# Mutations in a minibinder designed against a Bacteroidales GAF domain

The target was a GAF domain-containing protein from Bacteroidales, possibly a single domain of it. Its site was a mostly helical surface, with hydrophobic side chains at the centre and charged ones around the rim. The binder was a 65-residue, three-helix minibinder. All structures and binding effects described here were computed, not measured.

Target sequence: MESKSQKYNCMLKQAVALMEGENNLVSVLSNISALLHDSFPENFWWAGFYFVKNDELILGPFQGPVACTHIKIGRGVCGTAWKEKRTILVADVEQFPGHIACSTLSRSEIVVPVYVADKVWGVIDIDSTQRSAFDGKDQAGLESLAVVLSEKIKSIPNF

Starting binder: QEEEELSEEEREKVREYAAEFKEAIEEGRKTGNESALLLLAILLVDLFDKDNPDFVREVLREIRQ

Structure prediction before any mutation:
């Protein structure tokens, strides 16, 4: 029986392996979205990315049901994480002021900013159908992934 | 209630870990981007094995600065 910490350690090693040698950012994020879902299939019901473009968060690669395509700064959990430049951990989305209900099955959510050059490049967004699905170990694990991803994004040539 | 601040000893350990991460990233990039990612992953695994998520988050914040 693996602890949550051991599962995140395995996920981080796999993430680096999936990123190795790949310079197409869409492919990287697509594989990482699948990895996130596969690592925690019950709690990571929706796992994916939004990235900052034209003063909005734009839907990137993901696993799960269809989602909102555009999110304004400060709106929903994702927009709040972007605006406040910190991880937002929501135990019950029904209690989060301004929650954007892109899926009626979502009950809890964690959103982690990904930084490049001290600016928010985008967010990792994870939704669960269970209340209180995420805790400090998820925050630490996902923030660790965000650091690895930040270094990968920096390494990808501009096109 | 305010979150508990790190002790002086804890802050020193945070700075030591963060410096080790920054040095490993720089050293890894001398040999290629993939080496930097691998070294970062190894250090993150080791850090996370301490099973102290608050400490991990503080180290990650320090690395970003």
């Amino acid at each position: 029986m693996e602890s949550k910490s051991q599962k995140y350690n395995c996920m981080l090693k796999q993430a680096v392996a999936l990123m190795e040698g790949e310079n197409n950012l869409v492919s990287v994020l697509s594989n990482i979205s699948a990895l996130l879902h596969d690592s925690f299939p019950e709690n990571f019901w929706w796992a994916g990315f939004y990235f900052v473009k034209n003063d909005e968060l734009i839907l990137g690669p993901f696993q799960g049901p269809v989602a909102c395509t555009h999110i304004k700064i400060g709106r929903g959990v994702c927009g709040t994480a972007w605006k406040e430049k910190r991880t937002i951990l929501v135990a019950d989305v029904e209690q989060f002021p301004g929650h954007i209900a892109c899926s009626t099955l979502s009950r809890s959510e964690i959103v982690v900013p990904v930084y490049v050059a001290d600016k928010v490049w985008g967010v990792i967004d994870i939704d669960s159908t269970q209340r209180s699905a995420f805790d400090g170990k998820d925050q630490a694990g996902l923030e660790s992934l965000a650091v690895v991803l930040s270094e990968k994004i920096k390494s990808i040539p501009n096109f | 209630q305010e979150e508990e601040e790190l002790s002086e000893e804890e802050r020193e350990k945070v700075r030591e870990y963060a410096a080790e991460f920054k040095e490993a990233i720089e050293e890894g990039r001398k040999t290629g981007n993939e080496s930097a990612l691998l070294l970062l992953a190894i250090l993150l695994v080791d850090l996370f094995d301490k099973d102290n998520p608050d400490f991990v988050r503080e180290v990650l914040r320090e690395i970003r600065q």

Each variant was built on and compared with the template, the best design up to that point. All mutations were in the binder.

## 1. E58Q

E58, in helix 3, had no stable contact with the target. Under E58Q, the interface was predicted to become neither stronger nor weaker, and the template was kept. Q58 also made no lasting contact, so the charge removed was probably too distant to matter.

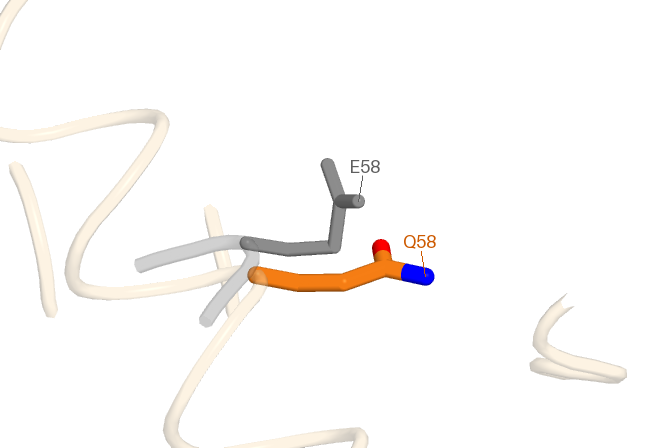
E58Q, with no target residue close enough to draw; close-ups show old side chains in gray, new ones in orange and target residues in blue. Each close-up shows one of several predicted models, with close polar atoms joined by dashes; some don't hold up in repeat predictions, and the text doesn't count them.

## 2. N33H

N33, in the loop before helix 2, rested against target S155. There was reason to expect that N33H made binding weaker, and it was discarded. The complex could not be modelled reliably, but the larger histidine ring may have fitted poorly in this turn.

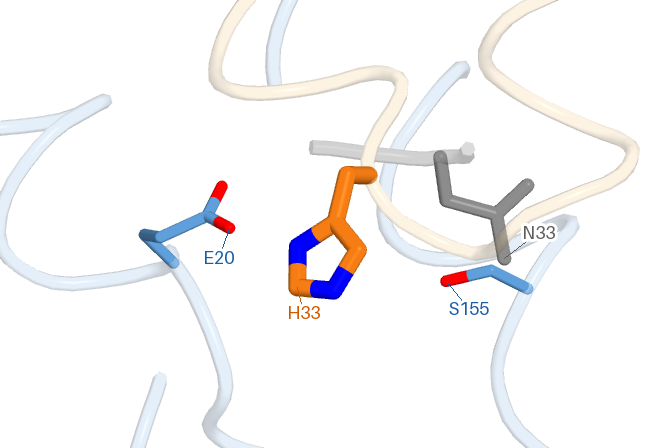
N33H with target E20 and S155.

## 3. E34R+F48N+L60R

In helix 2, E34 touched target E20, hydrogen-bonded to the G21 backbone and formed a salt bridge with K152, while F48 contacted target S5, Y8, A140 and G141. L60, in helix 3, met target E143 and S144. The variant looked like a worse binder than the template in the prediction and was dropped. Its placement was uncertain. Charge reversal beside K152 and the loss of two hydrophobic side chains were all plausible, inseparable causes.

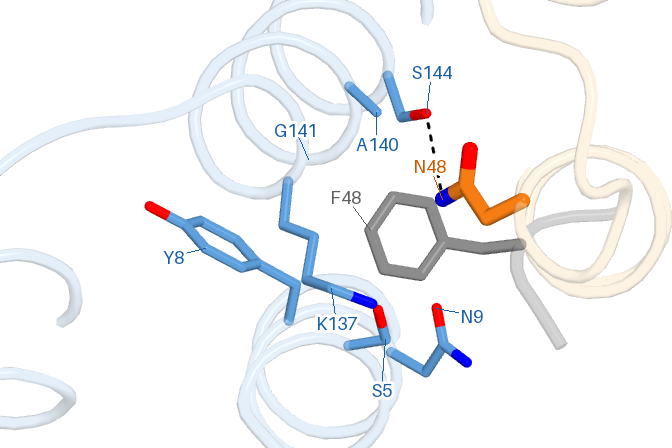
F48N with target S5, Y8, N9, K137, A140, G141 and S144.

## 4. L37Q

L37, in helix 2, lay against target V148, E151 and K152. With the template as the baseline, L37Q lowered predicted affinity and was rejected. No dependable model emerged. A polar amide was probably ill suited to a surface formed by valine and the aliphatic stems of two charged residues.

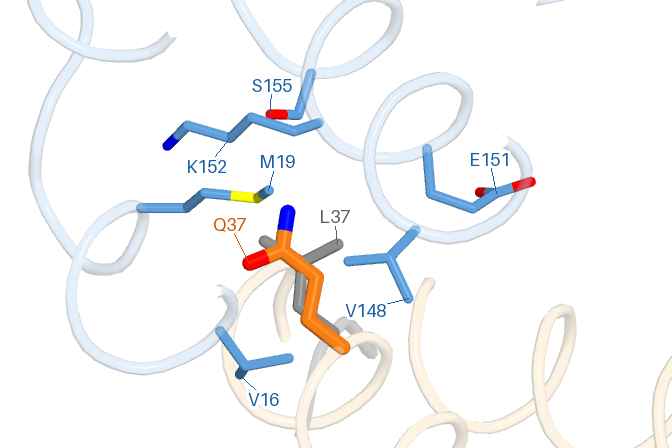
L37Q with target V16, M19, V148, E151, K152 and S155.

## 5. N33D+L44E+D51A

N33 touched target S155, and L44, in helix 2, touched S144. D51, in the following loop, hydrogen-bonded to target S5 and paired with K137. The variant showed reduced computed binding and was not retained. Its binding mode was unresolved. Burying a charge at position 44 or losing the polar bonds of D51 could have been costly, although no mutation was isolated.

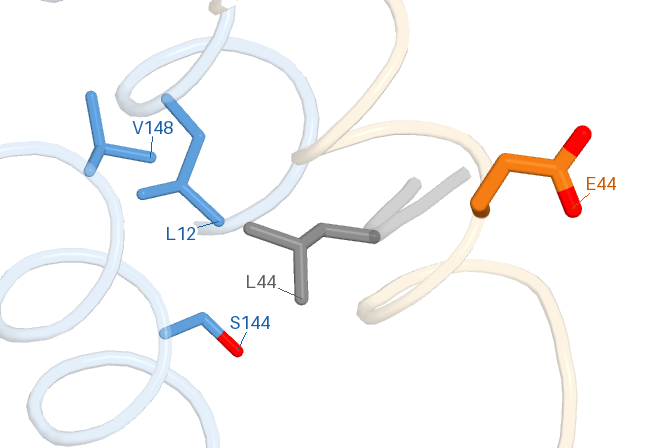
L44E with target L12, S144 and V148.

## 6. L44F+V45I+F48M

Along helix 2, L44 contacted target S144, V45 met N9 and K13, and F48 met S5, Y8, A140 and G141. Together, the mutations yielded a tighter predicted binder, which became the template.

F44 reached target V147 and V148 as well as S144, I45 kept the partners of valine, and M48 retained only Y8. Elsewhere, binder I25 gained target E151 and binder R29 gained K154, while the N33–S155, L40–V148 and D51–S5 contacts (binder residue first) disappeared. The ring at position 44 may have covered the target's valines more fully, but the gain could be assigned only to the set.

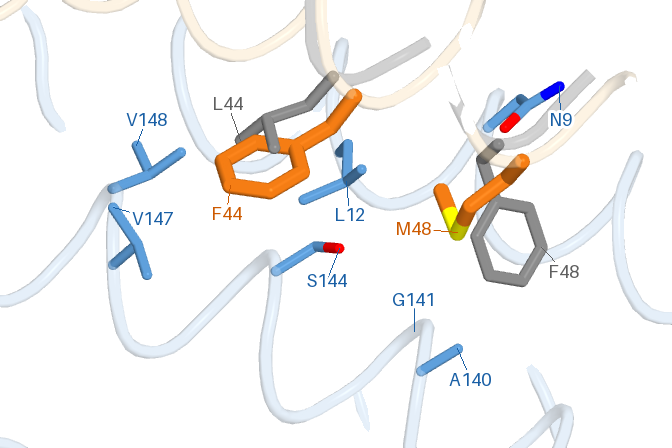
F48M and L44F with target N9, L12, A140, G141, S144, V147 and V148.

## 7. R29E

R29, in helix 1, formed a salt bridge with target E151 but also lay against the like-charged K154. Under R29E, the modelled interface became neither stronger nor weaker, and the template stood. E29 paired with K154 and sat near E151, apparently exchanging one attraction and one repulsion for their opposites.

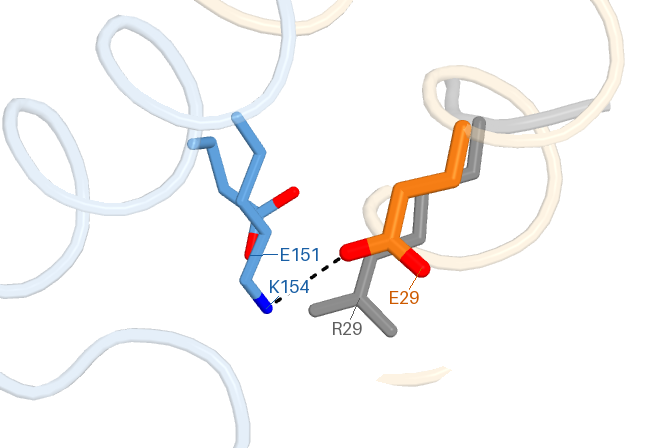
R29E with target E151 and K154.

## 8. D49F+P53E+L60M

D49, in helix 2, hydrogen-bonded to target N9. In helix 3, P53 rested on target G136 and K137, and L60 on E143. There was reason to expect much weaker binding from this combination, which was set aside. The binder could not be positioned with confidence. Loss of the hydrogen bond, loss of the rigid proline or altered packing at position 60 could each have contributed.

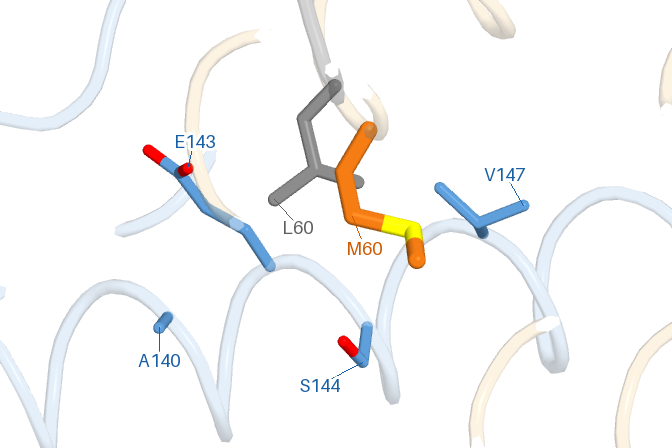
L60M with target A140, E143, S144 and V147.

## 9. L60I

L60 contacted target E143. In the prediction, the L60I variant looked like a far better binder than the template, and replaced it. I60 still touched E143, while in helix 2, L38 gained target V16 and A41 gained L12. The local contacts did not explain so large an effect; the β-branched side chain may have changed how the helices settled on the target.

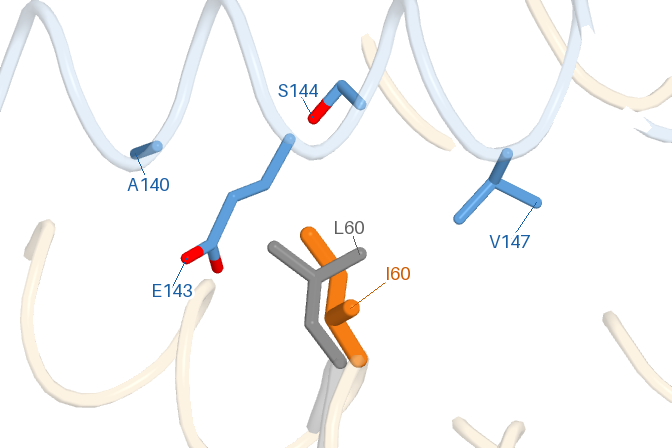
L60I with target A140, E143, S144 and V147.

## 10. E34D+R57L

E34 hydrogen-bonded to the backbone of target G21 and lay against K152 in a salt bridge. R57, in helix 3, only grazed target Q139 and E143. Relative to the template, E34D+R57L raised predicted affinity and was carried forward.

D34 preserved both polar bonds and also touched target E20. L57 settled against target Q139, A140 and E143, and binder I60 gained V147. The shorter acid may have sat more snugly, and leucine may have covered A140 better, but neither mutation was tested alone.

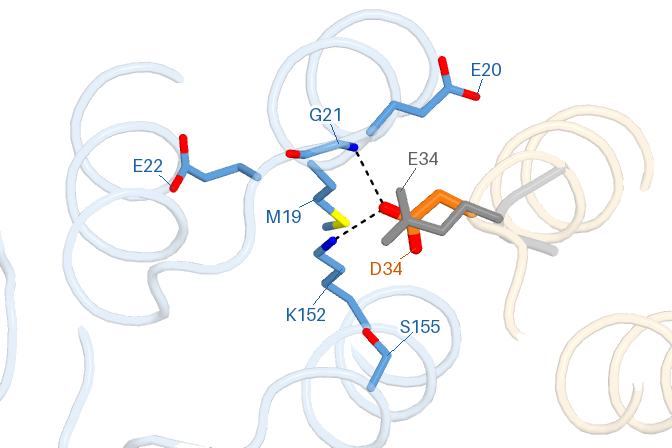
E34D with target M19, E20, G21, E22, K152 and S155.

## 11. I60F

I60 contacted target E143 and V147. The I60F variant showed greatly reduced binding in the calculation and was discarded. No reliable complex was obtained. Since even leucine had fared much worse than isoleucine, this position seemed sensitive to shape, and the ring was probably too bulky.

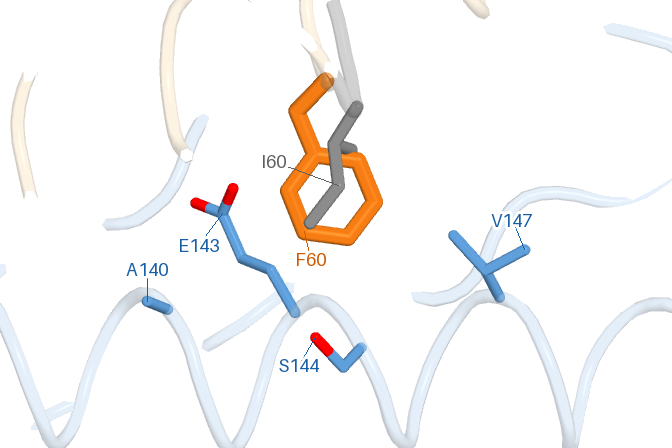
I60F with target A140, E143, S144 and V147.

## 12. E3Y

E3, in the N-terminal loop, had no persistent target contact. E3Y yielded a predicted binder equivalent to the template and was not adopted. Y3 likewise stayed off the target, which probably left its ring nothing to contribute.

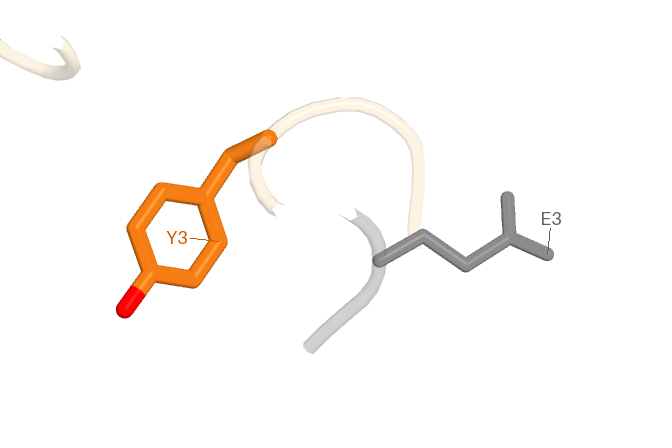
E3Y, with the old binder laid onto the new pose and no target residue close enough to draw.

## 13. K30R+M48I

K30, in helix 1, made no stable target contact, whereas M48 now touched target Y8, N9 and L12. Under K30R+M48I, the interface was predicted to be about as strong as before, so the template remained. R30 found no partner, I48 contacted target S5 and N9, and the backbone of binder I45 gained a hydrogen bond to N9. The new contacts may have offset those lost.

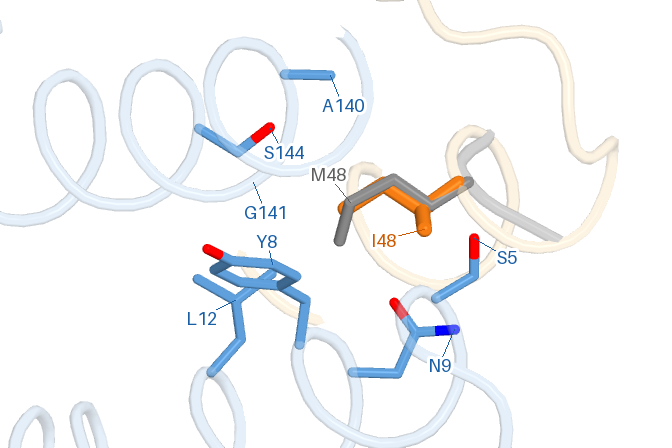
M48I with target S5, Y8, N9, L12, A140, G141 and S144.

## 14. L57M

L57 lay against target Q139, A140 and E143. There was reason to expect that L57M left binding essentially unchanged, and leucine was kept. M57 met the same residues, suggesting that either medium-sized hydrophobic side chain could cover this patch.

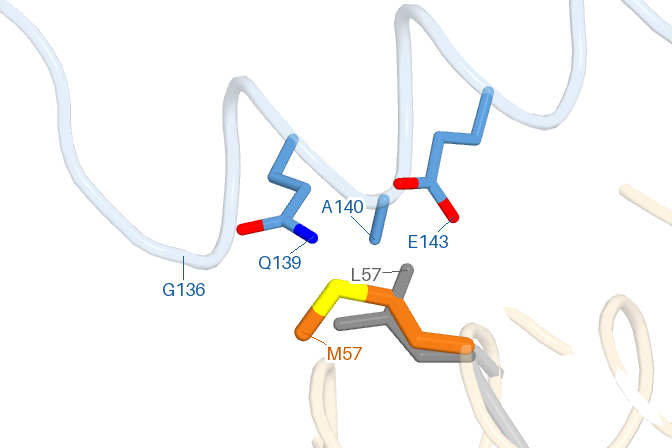
L57M with target G136, Q139, A140 and E143.

## 15. L38A

L38, in helix 2, contacted target V16. The modelled L38A variant looked like neither a better nor a worse binder than the template, which stayed. A38 merely brushed target V16 and E20, so the leucine contact had probably contributed little.

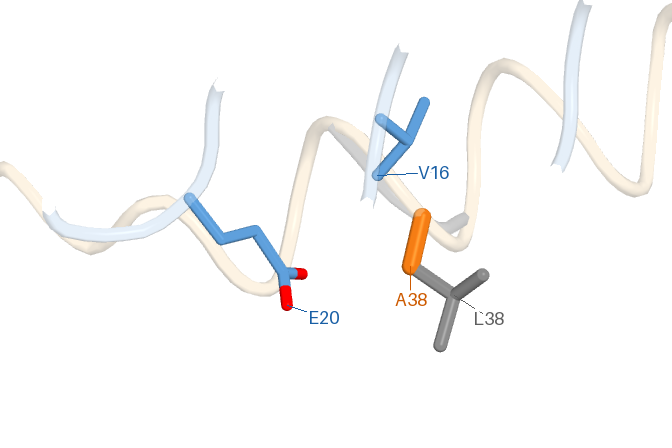
L38A with target V16 and E20.

## 16. E3Y+L38A

E3 had no lasting target partner, and L38 touched target V16. Combined, the mutations kept predicted affinity near the template's baseline and were not taken forward. Y3 remained uninvolved and A38 only skimmed V16, consistent with the neutral result of each alone.

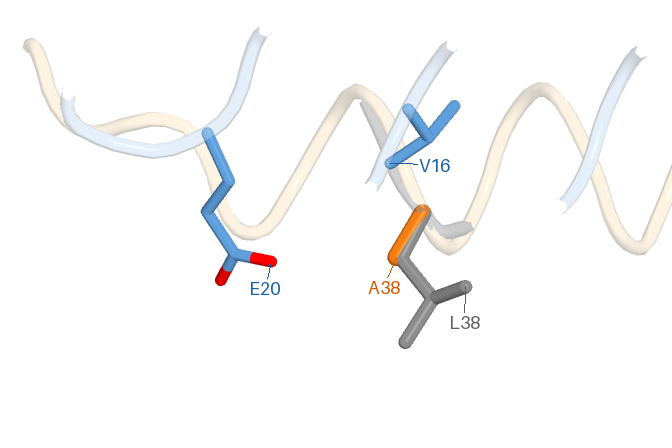
L38A with target V16 and E20.

## 17. D34Y+M48N

D34 touched target E20 and bonded to the G21 backbone and K152, while M48 contacted target Y8, N9 and L12. The variant showed sharply reduced computed binding and was rejected. Its placement could not be trusted. Tyrosine could not form the salt bridge, and asparagine offered little hydrophobic surface, so either mutation or both may have been responsible.

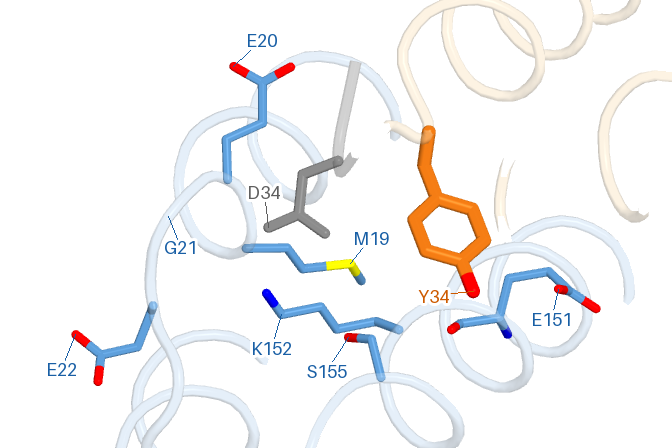
D34Y, laid onto the earlier design's pose, with target M19, E20, G21, E22, E151, K152 and S155.

## 18. D34H+L37V

D34 engaged target E20, G21 and K152, and L37 now spanned target V16, M19, V148, E151 and K152. The pair yielded a far looser predicted binder and was dropped.

H34 lost both polar bonds and only grazed target N23, K152 and S155. The shorter V37 kept V16, E151 and K152 but no longer reached M19 or V148. Binder L38 lost V16, while I45 gained target L12 and a backbone hydrogen bond to N9. Those gains apparently could not repay the losses at the start of helix 2, although the two mutations were not separated.

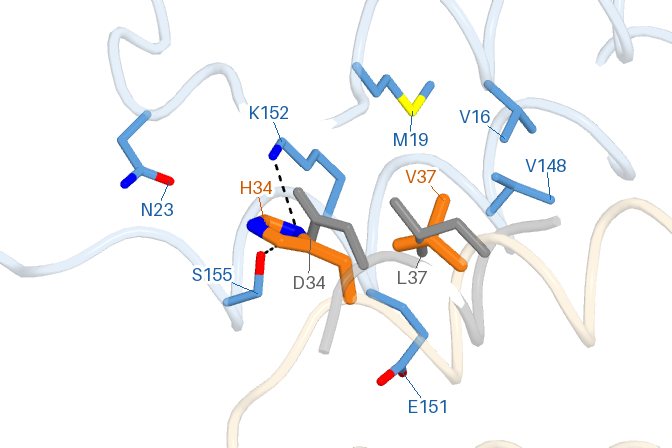
L37V and D34H with target V16, M19, N23, V148, E151, K152 and S155.

## 19. K30R

K30 had no stable target contact. Under K30R, the predicted interface became neither stronger nor weaker, and the template was kept. R30 also lacked a partner, as expected for a conservative exchange outside the interface.

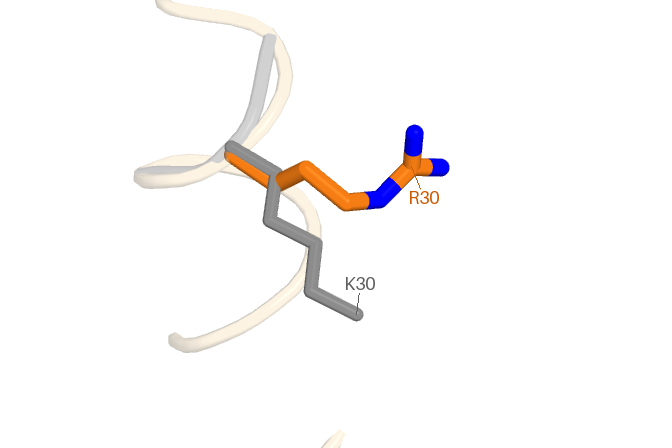
K30R, with no target residue close enough to draw.

## Final design and what the predictions favored

The best design was variant 10, carrying E34D+L44F+V45I+F48M+R57L+L60I. It was predicted to bind far better than the starting binder, with a confidently modelled interface.

Final binder: QEEEELSEEEREKVREYAAEFKEAIEEGRKTGNDSALLLLAILFIDLMDKDNPDFVLEVIREIRQ

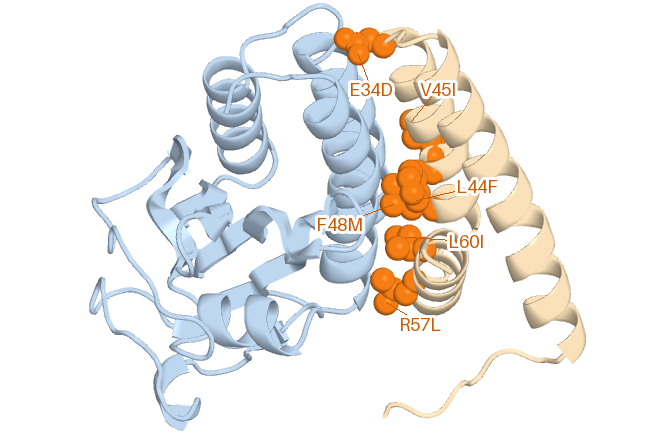
The whole final complex, with the target in pale blue, the binder in pale orange and side chains differing from the start as orange spheres.

The predictions favored a hydrophobic stripe along binder helix 2: leucine at 37 against target V16, M19 and V148, phenylalanine at 44 over V147 and V148, and isoleucine at 45 against N9 and K13. Position 48 accepted methionine or isoleucine. On helix 3, they favored leucine or methionine at 57, over target A140, and most clearly isoleucine at 60, beside E143 and V147.

At the rim, the favored design placed an acid at binder position 34, bonded to target K152 and the G21 backbone. It also retained binder D49 against target N9, D51 against S5 and K137, and P53 against G136 and K137, though these were changed only in combinations. Position 29 accepted either charge, and the mutations at 3, 30, 38 and 58 made little predicted difference.

The single mutations to avoid were histidine at 33, glutamine at 37 and phenylalanine at 60. On the weaker evidence of combined mutations, the predictions also disfavored removing the acid at 34, shortening L37, or placing polar or charged side chains at 44, 48 or 60.